# Minibinder changes against a Rothia LURP-one-related family protein

The target is a LURP-one-related family protein from Rothia, possibly a single domain of it.

Target sequence: MMRQLYAAQKIFKITDHYVVTDEGGYTVYQVDENYRVLGKNMNVTNVETGVQFTLERQLGLGTVFNVGFSTGDQLYMRKRFKLAGLNIEAYLNQTPLQIGGSFWEGNFEIVLEGGIVAAIHKPRFKMRDKYQITVYDQRFQDLAIAVLIVVDYLSDQRQKNRPRISFHGS

Starting minibinder sequence: MKFPYTREEIRELIKSALEEAQEHFREFLKEHPDGDSEEDKKIIRYYRSRIRRLKKALKKYEQ

Backbone model:
Amino acid sequence: MMRQLYAAQKIFKITDHYVVTDEGGYTVYQVDENYRVLGKNMNVTNVETGVQFTLERQLGLGTVFNVGFSTGDQLYMRKRFKLAGLNIEAYLNQTPLQIGGSFWEGNFEIVLEGGIVAAIHKPRFKMRDKYQITVYDQRFQDLAIAVLIVVDYLSDQRQKNRPRISFHGS
Amino acid sequence: MKFPYTREEIRELIKSALEEAQEHFREFLKEHPDGDSEEDKKIIRYYRSRIRRLKKALKKYEQ
């Protein structure tokens, strides 16, 4: 059955006590930031299942994210530049993941093997500072949250006041 | 890859969440002894679902 979750925007900028909540306001995901020698990682815990995942950003010619789950699953995501907008290449393990929609408006869907697993919506009035996450396939709820965090980061990076990621500089 | 919480820390997080939900549900039932409205029924279903989910997860982390 379908589930609704809620998250504040600009997840990667909130370094303390960031949470994803359910419709009753209870915490479902707890987000922690860790520092490493070469950069920042985000660590996320599903407090309902105990599953943990770590998002690691790598700098290079494009923005790449590697997400490792405590289940052993791996999510790979890469921004691909196109004149018409943002394209995202994504794989859950070796299986392509389709992520489509109006990324800059915070409205997109996540499709795995032809099945919609989640949809993200950002209202334009009332609660406009939050993402609403509709999870259609609860087996992929953690995946949906990982994808949201990456897309939220990429949407903020597009804004003019941050032309590039600075901790690698080059 | 290393994760920030040990198995025991995860168990305590889930246990704390379960105890909180159970306390809030008990308080709700005390204030709504008949629980017959459609709104009350929705809230009861919500708490039962959350508590069930947390109990199931907590069993995975028993010693």

All structures and effects on binding described here are computed, and none is measured in an experiment.

## Step 1: Leu13→Asp and Arg53→Lys

This pair gives a large predicted loss against the parent, the best design so far, which here is the starting sequence. In the parent, binder Leu13 in helix 1 only grazes target Gln30. Binder Arg53 in helix 2 forms a salt bridge with target Glu48, close to the like charge of target Arg3.

The variant cannot be placed reliably, so its contacts are unknown. Aspartate may be costly at a hydrophobic position, and lysine keeps the charge but offers fewer hydrogen bonds than arginine. The parent is kept.

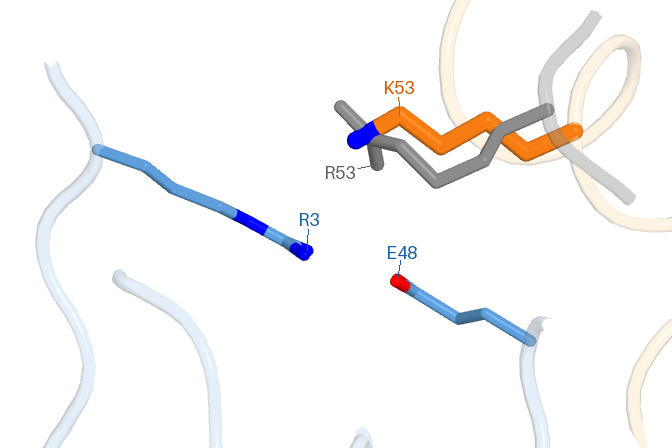
Binder Arg53→Lys beside target Arg3 and Glu48, with the old side chain in gray, the new one in orange and target residues in blue. Dashes in these pictures mark polar contacts in a single prediction; the text counts only contacts that most of the models share.

## Step 2: Phe3→Leu and Arg53→Ser

The combination is computed to be strongly unfavorable. Binder Phe3, in the N-terminal loop, rests against target Gln52, Phe53, Gly68, Phe69 and Ser70, a patch made mostly of strand residues. Leucine is hydrophobic but lacks the broad, flat ring, and serine at binder position 53 cannot form the salt bridge to target Glu48. Either could explain why no dependable binding mode emerges, and both are dropped.

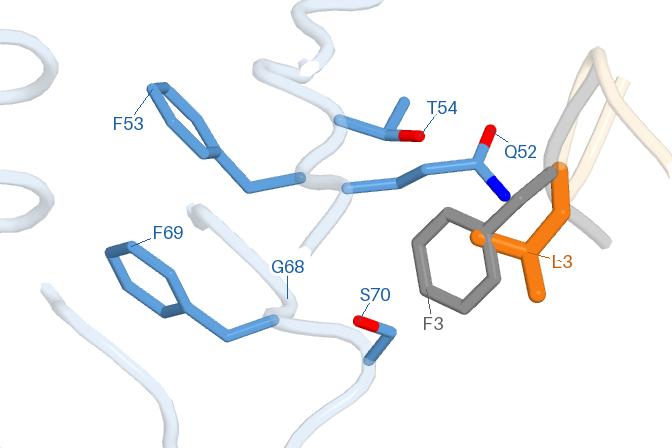
Binder Phe3→Leu with target Gln52, Phe53, Thr54, Gly68, Phe69 and Ser70.

## Step 3: Pro4→Lys and Tyr46→His

Together these changes are predicted to stabilize the complex. Binder Pro4, in the N-terminal loop, touches only target Asn43. Lys4 keeps that contact, adds a salt bridge with target Asp32, and hydrogen-bonds through its backbone to target Asn43 and Gln52. Unlike proline, lysine has a backbone NH to donate, which may help the loop settle against the target's strands.

In helix 2, binder His46 preserves the tyrosine's hydrogen bond to target Asp22 and its contact with Tyr26, but the smaller ring no longer reaches Glu23 or Gly24. Elsewhere, binder Phe3 gains contact with target Thr54, binder Tyr5 lies against target Asp32, and binder Arg50 bonds to the backbone of target Thr27. Binder Tyr61 loses its bond to the backbone of target Thr49.

The new contacts suggest a role for Lys4, though this step cannot divide the credit. Both changes are carried forward.

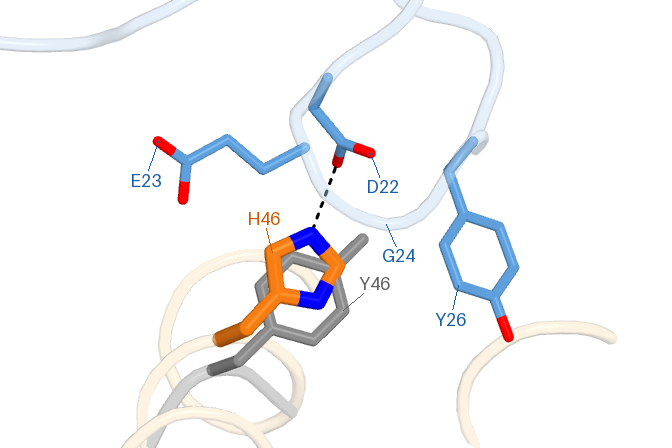
Binder Tyr46→His with target Asp22, Glu23, Gly24 and Tyr26.

## Step 4: Ala21→Thr and Glu62→Ser

The result is a predicted gain. Binder residue 21, in helix 1, only brushes target Tyr26 as either alanine or threonine, and residue 62, in the C-terminal tail, makes no lasting target contact in either form.

The differences lie elsewhere: binder Tyr47 gains a hydrogen bond to target Tyr26, binder Arg53 fits more closely against target Glu48, and binder Glu20 slips away from target Tyr26. The changed residues' own contacts do not explain the result, so the effect may be indirect. This variant becomes the parent.

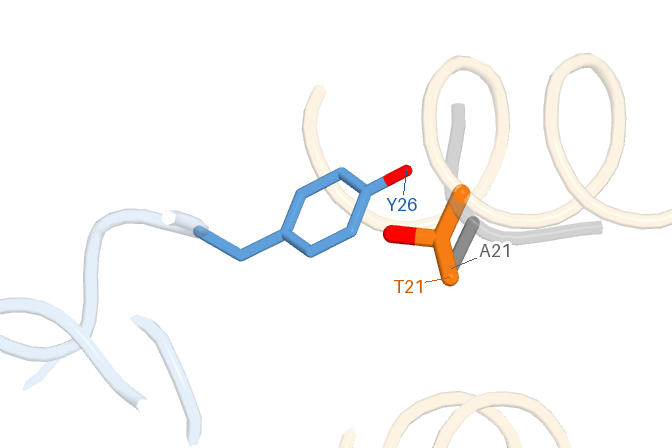
Binder Ala21→Thr next to target Tyr26.

## Step 5: His46→Asn and Arg53→Tyr

These changes are predicted to destabilize the complex severely. Both sit in helix 2, where the parent's His46 engages target Asp22 and Tyr26 and its Arg53 pairs with target Glu48. Asparagine can hydrogen-bond but lacks the ring shared by histidine and the original tyrosine, while tyrosine at position 53 has no positive charge. Weakening two attachment points at once may be why the binder finds no reliable position. Neither change is retained.

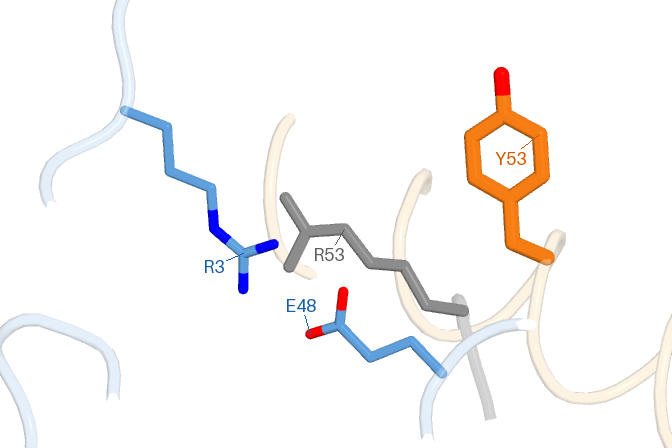
Binder Arg53→Tyr with target Arg3 and Glu48.

## Step 6: Phe3→Ile and Glu20→Arg

A large predicted loss follows. The parent's Phe3 covers the patch around target Phe53 and Phe69, and its backbone bonds to target Arg36. Binder Glu20, in helix 1, hardly reaches target Tyr26. The variant's placement is too uncertain to read contacts from. A branched isoleucine probably covers the patch less well than a ring, although the charge reversal at position 20 may also contribute. The parent stays.

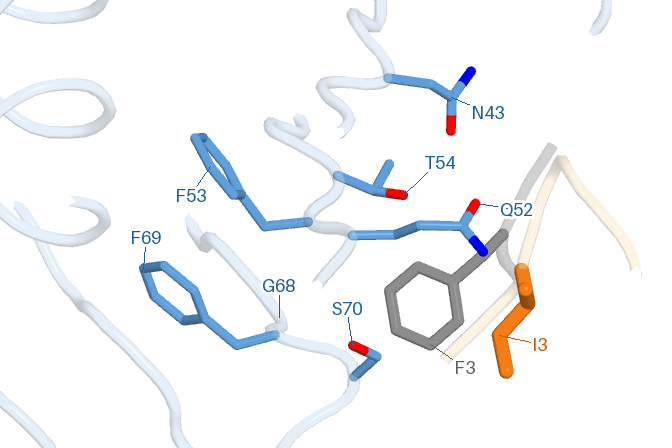
Binder Phe3→Ile with target Asn43, Gln52, Phe53, Thr54, Gly68, Phe69 and Ser70.

## Step 7: Tyr5→Trp and His24→Arg

This pair is computed to be unfavorable. Binder Tyr5, in the N-terminal loop, hydrogen-bonds to target Gln30 and Asp32. Tryptophan retains the bond to Asp32 and both the packing and the backbone bond with target Gln52, but loses Gln30. Its ring NH apparently cannot replace a hydroxyl that both donates and accepts.

In helix 1, binder Arg24 still lies against target Tyr26 but lacks the histidine's hydrogen bond. Binder Lys4 also loses its backbone bond to target Gln52. The loss plausibly reflects these missing polar links, and the changes are set aside.

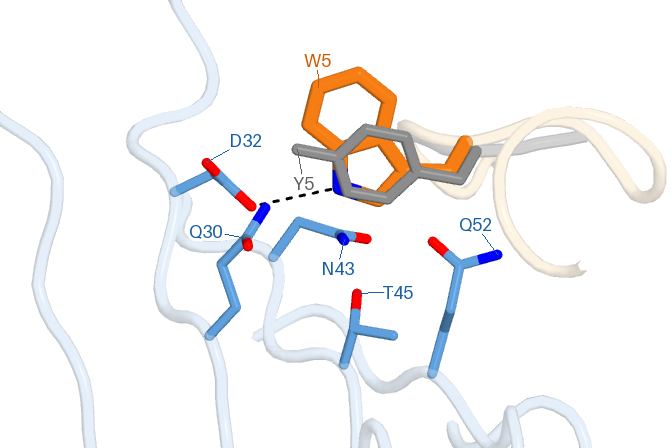
Binder Tyr5→Trp with target Gln30, Asp32, Asn43, Thr45 and Gln52.

## Step 8: Lys2→Tyr and Tyr5→Gly

The complex is predicted to be much less stable. Binder Gly5 keeps only the backbone bond to target Gln52, giving up the tyrosine's packing and its bonds to Gln30 and Asp32. Binder residue 2 retains its backbone bond to target Thr54 but loses the one to Asn34, and binder Lys4 loses its bonds to target Glu33 and Gln52.

Glycine's flexibility and missing side chain may loosen the whole N-terminal loop. New contacts from binder Leu13 to target Thr45 and from binder Leu54 to target Val47 do not compensate, so the parent remains.

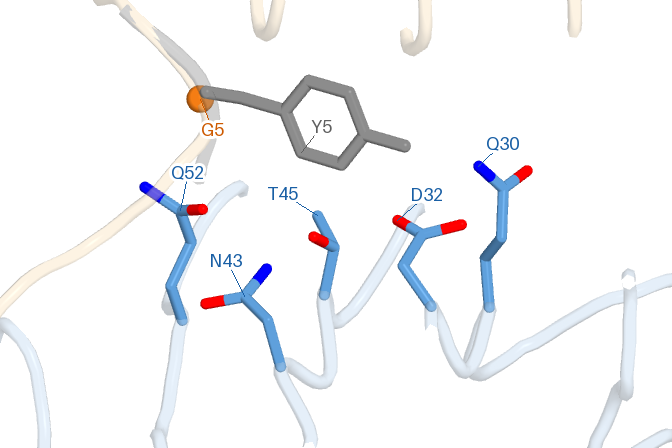
Binder Tyr5→Gly with target Gln30, Asp32, Asn43, Thr45 and Gln52.

## Step 9: Leu13→Tyr and Arg53→His

The predicted loss is large. The parent's Leu13 lightly touches target Gln30, Thr45 and Val47, and a bulkier tyrosine might crowd that space. Histidine at binder position 53 is shorter than arginine and mostly uncharged, making it a weaker partner for target Glu48. With no trustworthy arrangement of the complex, both explanations are tentative. The variant is discarded.

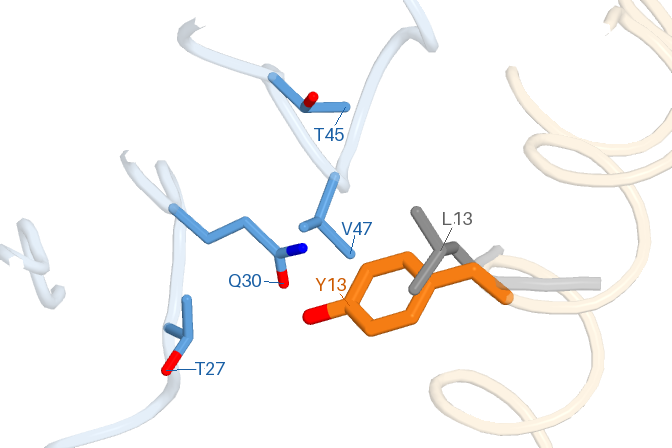
Binder Leu13→Tyr, with the variant overlaid on the parent's pose, near target Thr27, Gln30, Thr45 and Val47.

## Step 10: Phe3→Ile and Glu20→Asn

The computed effect is strongly unfavorable, and the binder has no well-defined placement. As in step 6, its ring beside target Phe53 and Phe69 is removed, but peripheral position 20 is now neutral. The similar outcome argues against the added positive charge as the sole cause and casts suspicion on Ile3, although both variants also lack Glu20. The parent is unchanged.

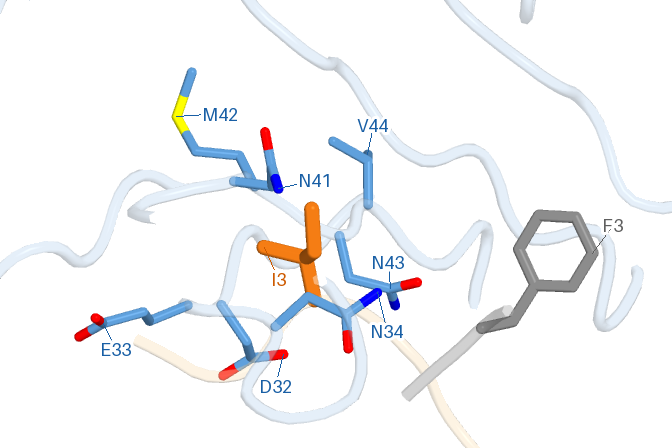
Binder Phe3→Ile, with the variant superposed on the parent's pose, near target Asp32, Glu33, Asn34, Asn41, Met42, Asn43 and Val44.

## Step 11: Ile10→Leu and Arg50→Pro

These changes bring a steep predicted loss. Binder Ile10, in helix 1, sits against target Gly50 and Gln52. Binder Arg50 does three jobs, lying against target Tyr26, bonding to the backbone of Thr27 and forming a salt bridge with Glu48. Proline cannot supply those polar interactions and is likely to distort helix 2. It is the likelier reason that no convincing complex forms, but the conservative leucine change is not tested alone. Both are left behind.

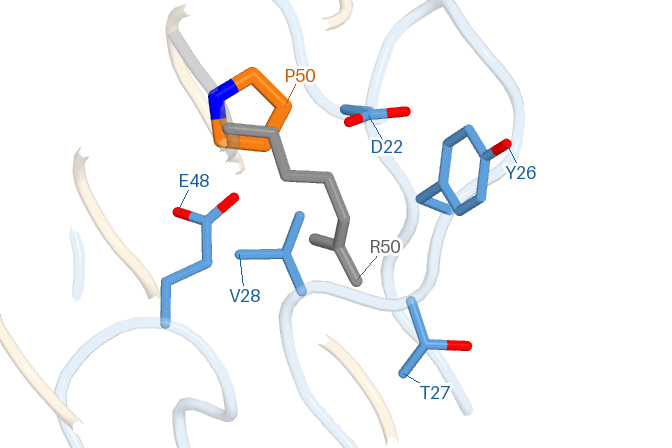
Binder Arg50→Pro, with the variant laid over the parent's pose, near target Asp22, Tyr26, Thr27, Val28 and Glu48.

## Step 12: Lys4→Pro and Ala17→Met

This variant is predicted to destabilize the complex greatly. The parent's Lys4 touches target Asp32 and Asn43, bonds to the backbone of Glu33, and uses its own backbone to bond to Asn43 and Gln52. Restoring proline leaves only the contact with Asn43, and binder Lys2 loses its backbone bond to target Asn34.

In helix 1, binder Met17 reaches target Val47, where alanine has no steady contact. Its own effect is unknown, but the lost bonds fit the reading of step 3, that proline hinders the loop's hydrogen bonding. The parent is retained.

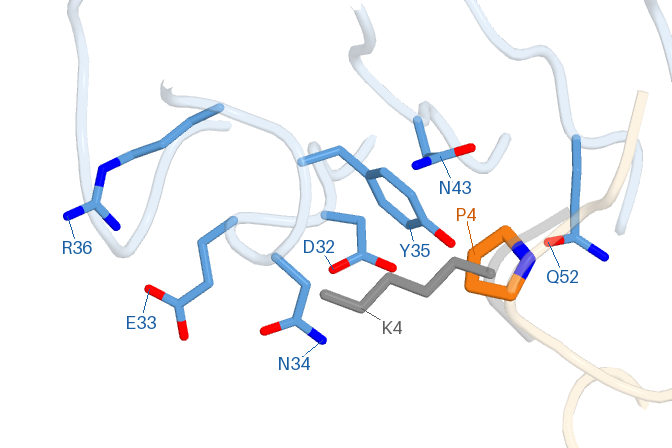
Binder Lys4→Pro with target Asp32, Glu33, Asn34, Tyr35, Arg36, Asn43 and Gln52.

## Step 13: Phe3→Met and Ala57→Asp

The pair is computed to be highly unfavorable. Methionine is flexible but, like leucine and isoleucine, cannot present a flat aromatic face to the target patch under binder Phe3. Binder Ala57, in helix 2, fits against target Thr49, and aspartate would bring bulk and negative charge beside the loop carrying target Glu48. The variant's position is unresolved, and either change could be responsible. Neither is adopted.

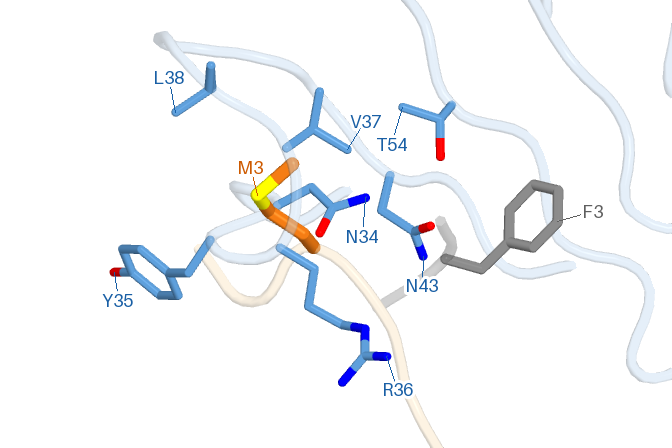
Binder Phe3→Met, with the variant overlaid on the parent's pose, near target Asn34, Tyr35, Arg36, Val37, Leu38, Asn43 and Thr54.

## Step 14: Lys4→Ala and Tyr47→Trp

The outcome is a predicted loss. Binder Ala4 keeps the backbone bonds to target Asn43 and Gln52 and still touches Asn43, but no longer reaches Asp32 or Glu33. In helix 2, binder Trp47 stays against target Tyr26 without the tyrosine's hydrogen bond.

The loss is milder than with proline in step 12. This suggests that both the backbone and the side chain of residue 4 contribute, though the accompanying changes differ. The parent stands.

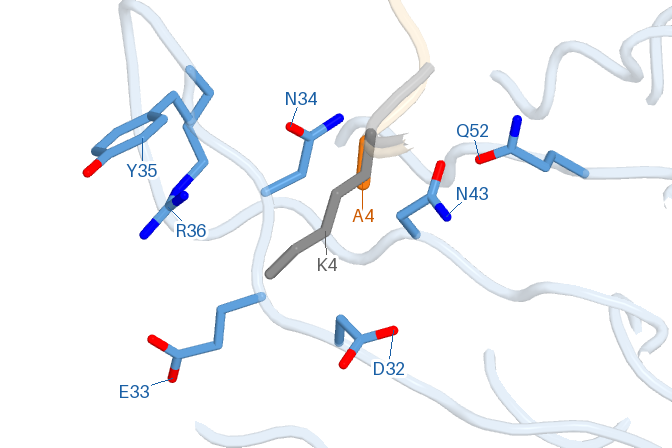
Binder Lys4→Ala with target Asp32, Glu33, Asn34, Tyr35, Arg36, Asn43 and Gln52.

## Step 15: Glu20→Val and Arg53→Met

These changes are predicted to destabilize the complex. The binder adopts a different pose, in which its Val20 meets target Met2 and Tyr136, whereas Glu20 sits at the fringe of Tyr26. Binder Met53 has no persistent target contact. Losing the salt bridge to target Glu48 while adding a hydrophobic surface residue may encourage the move. The milder loss than with other Arg53 replacements therefore does not show that methionine suits the original site. The variant is not kept.

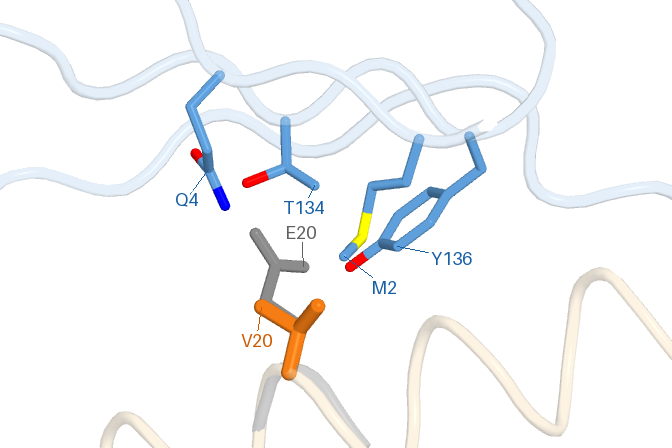
Binder Glu20→Val, with the parent laid onto the new pose, near target Met2, Gln4, Thr134 and Tyr136.

## Step 16: Ala57→Glu and Tyr61→Met

A large predicted loss results, with no credible placement of the binder. At the end of helix 2, the parent's Ala57 touches target Thr49, and its Tyr61 lies against target Gly50 and bonds to that residue's backbone. Methionine lacks both ring and hydroxyl. Glutamate, like aspartate in step 13, may be too large or may be repelled by target Glu48. Both changes are dropped.

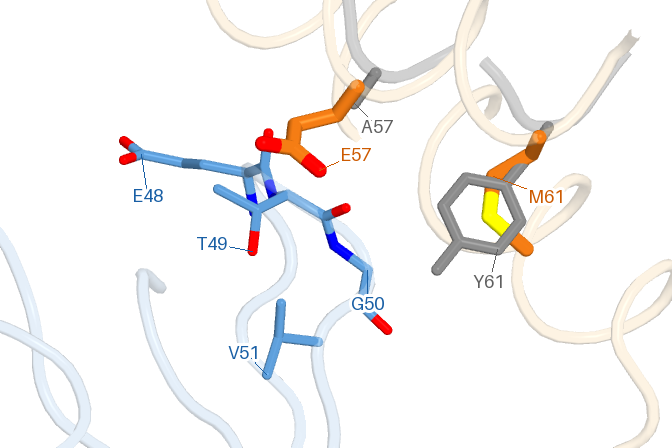
Binder Ala57→Glu and Tyr61→Met, with the variant superposed on the parent's pose, near target Glu48, Thr49, Gly50 and Val51.

## The resulting design

The best design is that of step 4, carrying Pro4→Lys, Ala21→Thr, Tyr46→His and Glu62→Ser. It shows a large predicted gain over the start, and its interface is modelled with confidence.

Final sequence: MKFKYTREEIRELIKSALEETQEHFREFLKEHPDGDSEEDKKIIRHYRSRIRRLKKALKKYSQ

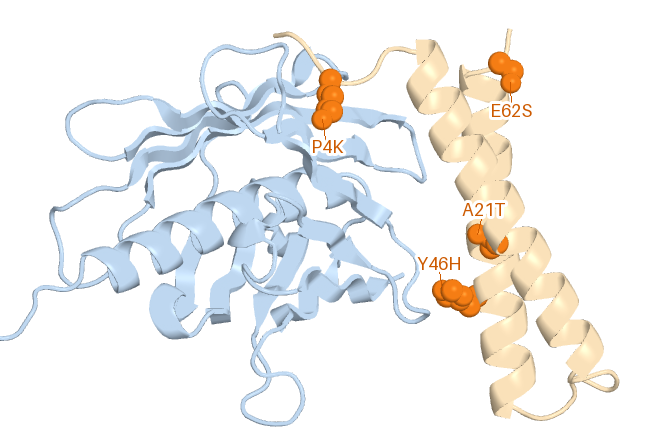
The whole final complex, with the target in pale blue, the binder in pale orange and side chains that differ from the start as orange spheres.

## What the target wants from a binder

Every step changes two residues, so preferences at single positions are inferred. Along the target's strands, the predictions favor an N-terminal loop that hydrogen-bonds through its backbone. They favor an aromatic ring at binder position 3 beside target Phe53 and Phe69, lysine at 4 near target Asp32 and Glu33, and tyrosine at 5 linking target Gln30 and Asp32.

Around target Tyr26 and Asp22, they favor rings that also hydrogen-bond, as binder His24, His46 and Tyr47 do. Target Glu48 is best served by binder Arg50 and Arg53, despite nearby target Arg3. Against target Thr49 and Gly50, the favored arrangement keeps the binder's hydrophobic Ile10, small Ala57 and hydrogen-bonding Tyr61.

The predictions weigh against variants with an aliphatic residue at binder position 3, proline at 4 or 50, glycine at 5, aspartate or tyrosine at 13, an acid at 57, or any tested replacement of Arg53. Variants that trade a tyrosine's hydrogen bond for the bulk of tryptophan are also computed to be unfavorable.